Student: How does a small protein cover the greasy patches on a set of helices while accommodating the charged side chains around them? That is the problem posed by Centromere protein S from Zymoseptoria tritici.

The target sequence is: MPSLASDDAINDERLKSALWYAVGKIVDEVTLSQGLNASPHFIGGLSELVAAKISAVSTDLEAFAQHDGRTTIGSKDVLLLARNNEALRAALQEKADEMKAKDKRAVR

The starting 70-residue minibinder is: SDEKLKEFVNGLFDVVVEIFSKKLGGTDEEIIKMIVAVTMTAVFEGFAEDLGLSDELLDKMIDIVLSRLN

Predicted starting complex, target first:
């Protein structure tokens, strides 16, 4: 039963619309302060790329957590996304280690 | 020149944080920042290729993204 396709399509259009508005606003603010013009192609292209990546990343993270029997996304799920980018993975691992150290102190 | 780049990258980071926070409700704010760092790095790498951005500019943009993890 393909009951989820229409809801996903509606959510994707809302995401794209929100991103177009937000990206356009940021570019306008930066352009005005620096005296530069940004083309509608740049704003639209960046917005589409960001929207697509947000959707793909969200899907992967939910699948990673679900495969591990969880409904909550944790740092290990994000580290899997970065497995092929060593500089990014190293920065994320350092942040994850900092978070674990704080959580150990909060053990009840 | 770098100030303009920081304004752009930080502004986009904040927007994407807000979007992920709504989309992934119940996720720790620090995890959201990690997610945004991965997402924006992938976007810039893909966008740089499409626009012919120099490796130097790409590296600067990614450094700004990663600085947001602190």
């Amino acid at each position: 039963m393909p009951s989820l396709a229409s809801d996903d399509a509606i959510n994707d259009e809302r995401l794209k619309s929100a991103l177009w508005y937000a990206v356009g606003k940021i570019v306008d603010e930066v352009t005005l302060s620096q005296g530069l013009n940004a083309s509608p192609h740049f704003i639209g292209g960046l917005s589409e790329l960001v929207a697509a990546k947000i959707s793909a990343v969200s899907t992967d993270l939910e699948a990673f957590a679900q495969h591990d029997g969880r409904t909550t996304i944790g740092s290990k799920d994000v580290l899997l996304l970065a497995r092929n980018n060593e500089a990014l993975r190293a920065a994320l691992q350092e942040k994850a280690d900092e978070m674990k150290a704080k959580d150990k102190r909060a053990v009840r | 020149s770098d100030e303009k780049l920081k304004e752009f990258v930080n502004g986009l980071f904040d927007v994407v944080v807000e979007i992920f926070s709504k989309k992934l409700g119940g996720t720790d704010e620090e995890i959201i920042k990690m997610i945004v760092a991965v997402t924006m790095t992938a976007v810039f790498e893909g966008f740089a290729e499409d626009l012919g951005l120099s490796d130097e500019l790409l590296d600067k943009m990614i450094d700004i993204v990663l600085s947001r993890l602190n």

Tutor: We can compare changes to the binder, making each design from the best so far, the template. All structures and effects here are inferred by computation, not measured.

Student: What happens with F20→L + E30→D?

Tutor: The predicted effect is neutral, so the template stays. In the first helix, the smaller L20 keeps target I54 but lets go of V57. In the second, D30 is shorter than glutamate yet still forms the salt bridge to target K95.

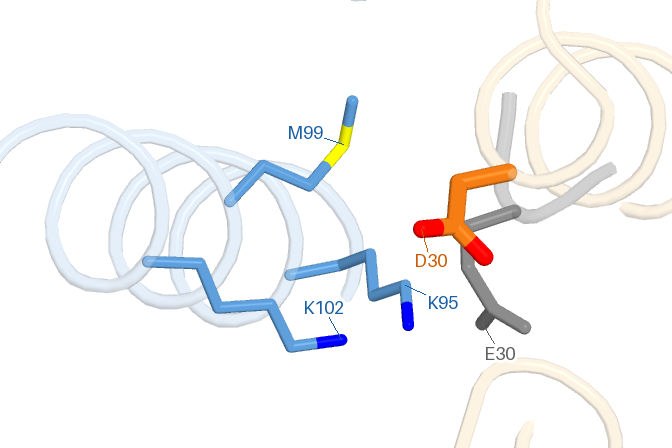
E30→D near target K95, M99 and K102, with the old side chain gray, the new one orange and target residues blue. These views use one predicted model apiece and draw its polar contacts as dashes; the text follows the consensus of the predictions, so the two can differ.

Student: And L12→Q + T27→I?

Tutor: This design is predicted to bind more weakly and is dropped. Polar Q12 rests on target A22, where leucine grazed a greasy patch, and loop residue I27 meets target I73. The binder shifts, losing contact with target L19 and L46. Placing an amide among hydrocarbons may be the cost.

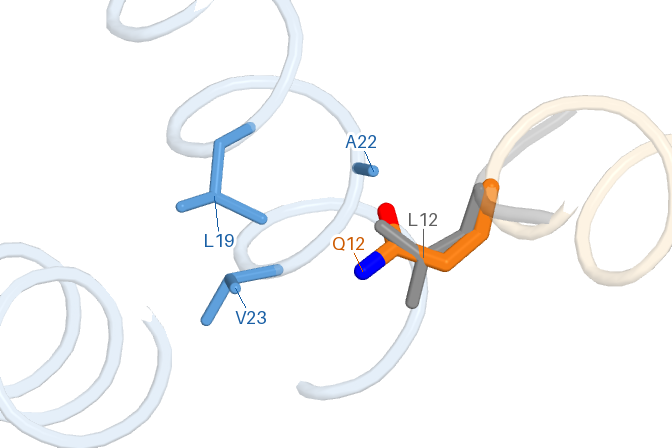
L12→Q near target L19, A22 and V23, with the old binder laid onto the new pose.

Student: What about E30→D + G46→R?

Tutor: The pair is predicted to stabilize the complex and becomes the template. D30 retains the bridge to target K95, while R46, in the second helix, only brushes target L49. The binder shifts, bringing its S1 and L5 against target E29. Arginine favors a helix more than glycine does, which may help, but neither change is tested alone.

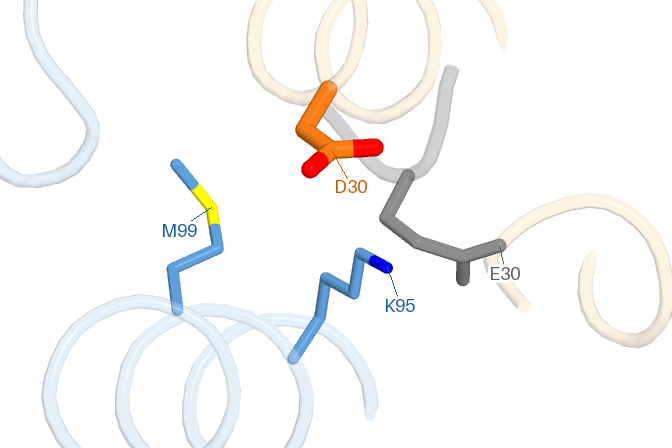
E30→D beside target K95 and M99.

Student: How does I31→L + N70→T fare?

Tutor: It is expected to reduce affinity, so neither change is kept. L31 stays on target G74 and S75 but leaves M99, and the terminal T70 loses a faint contact with target E98. The pose also moves, separating the binder's start from target E29. Either change could be responsible.

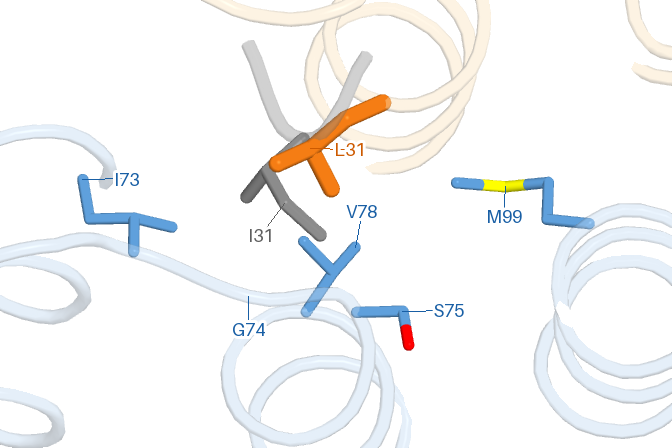
I31→L among target I73, G74, S75, V78 and M99.

Student: What does F8→K + L51→K do?

Tutor: The design is predicted to bind more tightly and takes over as the template. In the first helix, K8 keeps the phenylalanine's contacts with target K25, I26 and E29, adding a salt bridge to E29. K51, ending the second helix, gives up target V27 and T31, stays on F42 and hydrogen-bonds to the N37 backbone. Lysine plausibly suits such borders, its stem packing while its tip finds a polar partner.

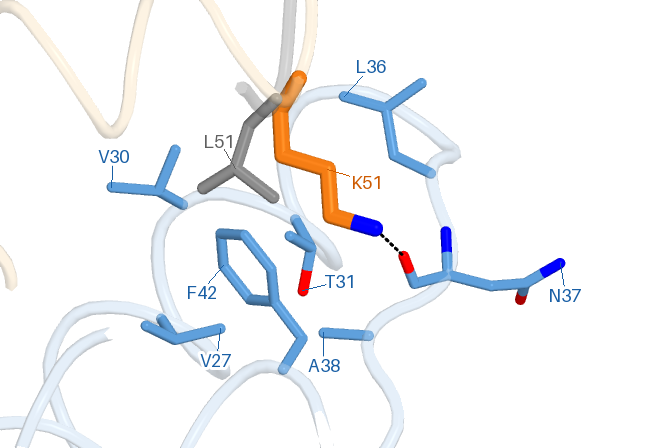
L51→K near target V27, T31, N37 and F42.

Student: And K23→R + I31→L?

Tutor: Predicted binding is about the same, and the template stands. R23, ending the first helix, adds a hydrogen bond to target S58 and reaches S55. L31 trades target M99 for I73 and V78. Leucine can evidently be accommodated here, at least in this combination.

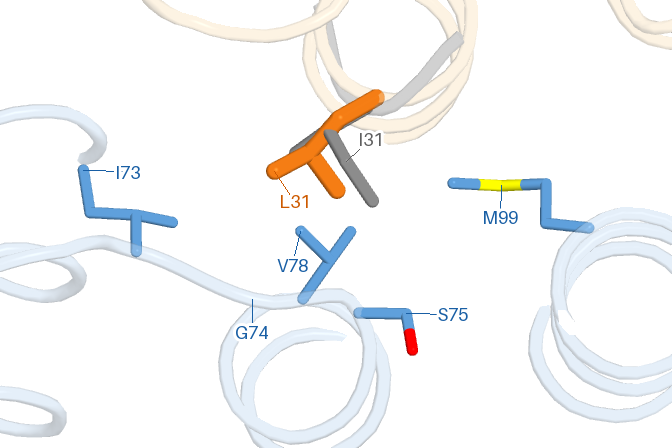
I31→L near target I73, V78 and M99.

Student: What comes of L5→F + E45→K?

Tutor: Affinity is expected to hold steady, so neither is adopted. The larger F5 lies against target E29 and V30, which leucine hardly reached. In the second helix, K45 loses glutamate's hydrogen bond to target N85. These effects may cancel, or both may be minor.

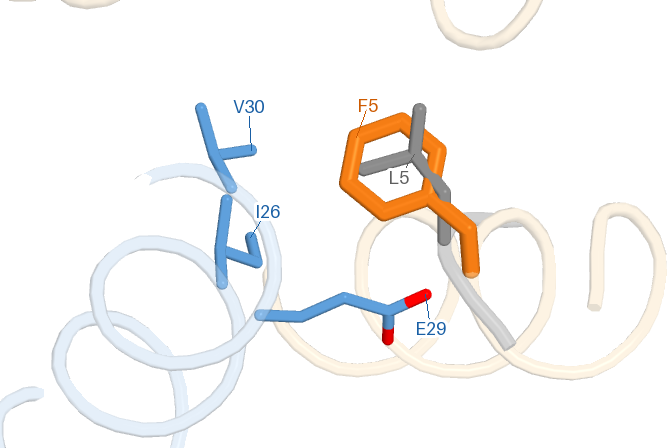
L5→F beside target I26, E29 and V30.

Student: How about S1→Y + K23→V?

Tutor: The predicted effect is negative, and we keep the template. Y1 loses the backbone hydrogen bond to target E29, and the short V23 scarcely reaches target S58. That bond also disappears in the previous design without a net cost, so suspicion leans toward valine, which is also a poor helix former.

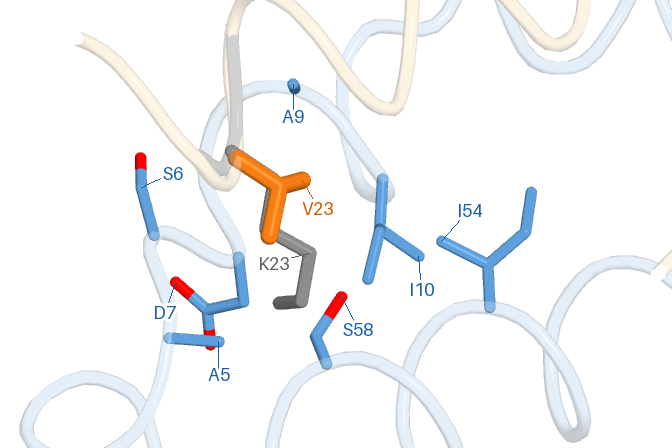
K23→V near target I10, I54 and S58.

Student: And I35→L + F47→Y?

Tutor: Together they are predicted to destabilize the complex and are discarded. Both second-helix positions keep their partners: target L61 and V78 for L35, and target V27, V30, F42 and L46 for Y47. Those contacts do not explain the loss, though leucine's different branching or a hydroxyl in an oily pocket might.

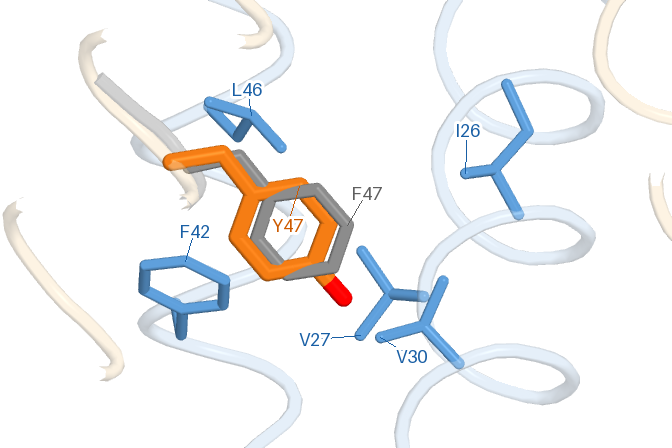
F47→Y among target V27, V30, F42 and L46.

Student: What about V9→I + F20→Y?

Tutor: The design is predicted to bind about as well, leaving the template in place. The longer I9 settles against target I26, and Y20 keeps the ring's contacts with target I54 and V57. This site appears to have room for a hydroxyl.

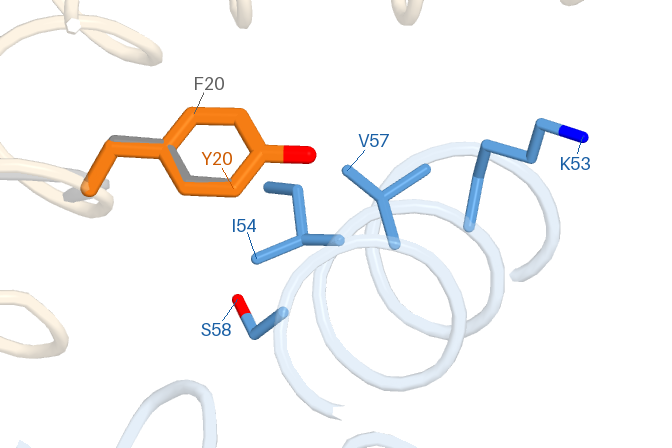
F20→Y beside target I54 and V57.

Student: What happens with I31→V + K51→M?

Tutor: No real change in affinity is expected, and neither is carried forward. The smaller V31 retains only target G74. M51 exchanges the hydrogen bond to target N37 for packing on L36, while still touching F42. So that bond seems replaceable by a flexible nonpolar chain.

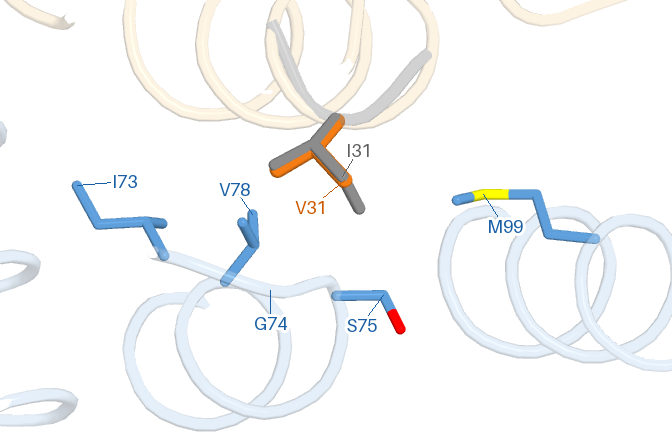
I31→V near target G74, S75 and M99.

Student: And S1→M + L69→R?

Tutor: This one is predicted to bind worse and is set aside. M1 moves from target E29 to S33. R69, in the third helix, forms a salt bridge with target E98 but loses leucine's packing and backbone hydrogen bond with target K95. The binder's D30 loses its bridge to K95 too, so the new ion pair may not repay the disruption.

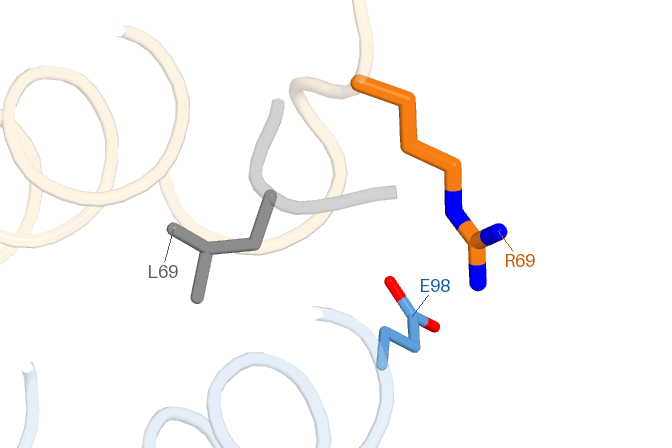
L69→R near target E98, with the old binder laid onto the new pose.

Student: How does F20→L + L66→K do?

Tutor: The predicted effect is negligible, so the template holds. L20 again keeps target I54 and loses V57. In the third helix, K66 touches target A91 as leucine did, presumably through its hydrocarbon stem.

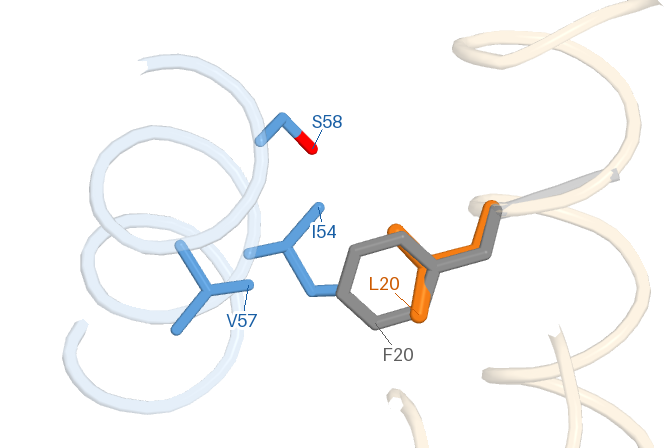
F20→L beside target I54, V57 and S58.

Student: What about K22→S + E45→M?

Tutor: Predicted stability is essentially unchanged, as is the template. In the first helix, S22 gives up a salt bridge to target D12 and packing on L15, but also escapes the like charge of target R14, perhaps an even trade. M45 loses the hydrogen bond to target N85, which again looks dispensable.

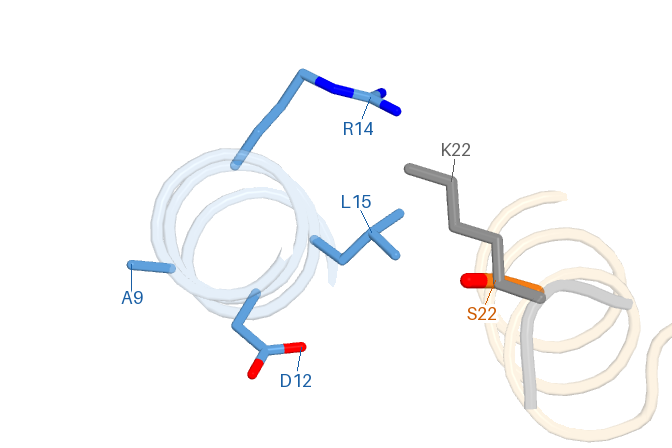
K22→S near target D12, R14 and L15.

Student: And V15→A + L24→S?

Tutor: The design is predicted to bind neither better nor worse and is not kept. A15, in the first helix, withdraws from target L19 and only grazes A18. Loop residue S24 loses target E62 and most of its contact with I73. The contacts do not explain why less packing costs so little.

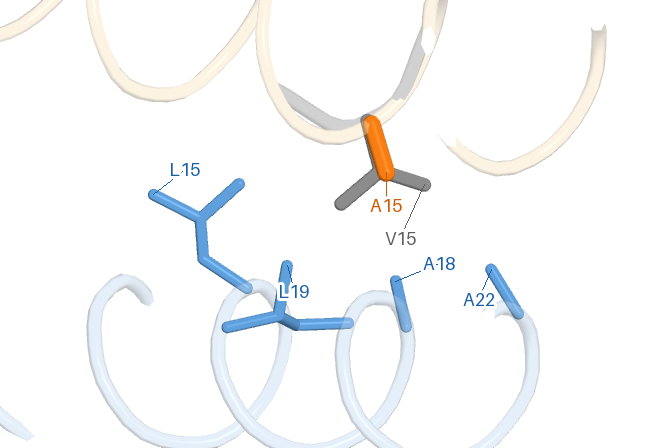
V15→A near target A18 and L19.

Student: What does E18→K + L57→E do?

Tutor: Affinity is expected to stay level, so the template remains. Reversing the charge at 18 removes a salt bridge to target R14 and loosens contact with L15. In the third helix, E57 still meets target Q34 and adds V30. Both positions may be exposed enough for water to accommodate these charges.

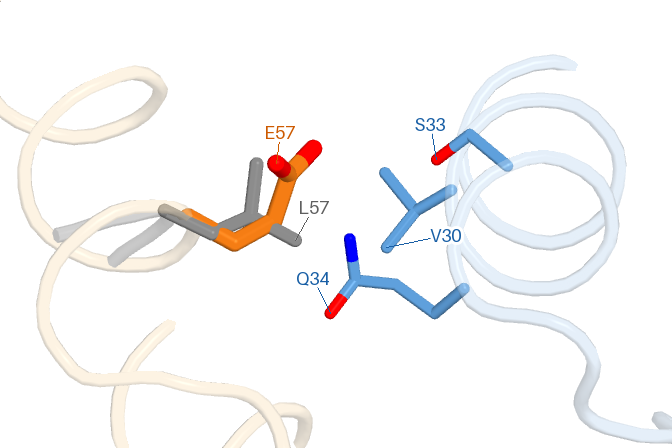
L57→E beside target V30, S33 and Q34.

Student: Which design is best overall?

Tutor: The one carrying F8→K + E30→D + G46→R + L51→K. It is predicted to bind far more tightly than the start, with a confidently modelled interface.

Its sequence is: SDEKLKEKVNGLFDVVVEIFSKKLGGTDEDIIKMIVAVTMTAVFERFAEDKGLSDELLDKMIDIVLSRLN

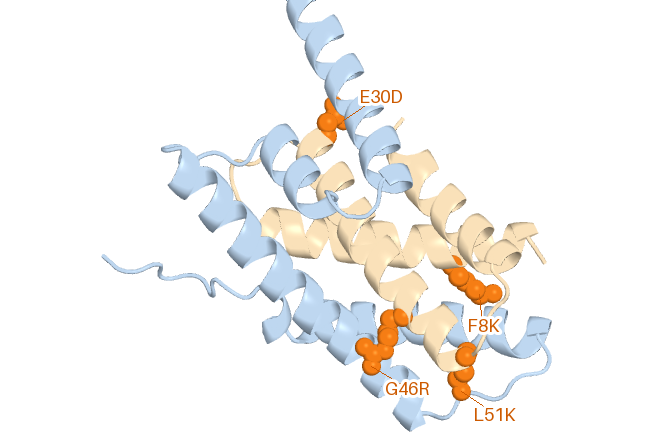
The final complex, with the target pale blue, the binder pale orange and side chains that differ from the start as orange spheres.

Student: So what does this target want from a binder?

Tutor: The predictions favor a nonpolar core with long, flexible side chains at its borders. In the models, binder L12, V16 and I19 cover target V23, I54 and L15. Binder M34, I35 and V38 cover target L61, V78, L81 and L88, while F47 sits against target V27, F42 and L46.

Around that core, the predictions favor lysine at binder position 8 facing target E29, an acid at 30 facing target K95, and lysine or methionine at 51 against target F42. Arginine at 46 accompanies a predicted gain. Position 20 accepts leucine or an aromatic ring, and 22 and 45 seem forgiving.

The changes to be wary of are glutamine at 12, valine at 23, leucine at 35 with tyrosine at 47, and arginine at 69, whose new salt bridge comes with lost contacts to target K95. All appear in paired changes, so individual blame remains an inference.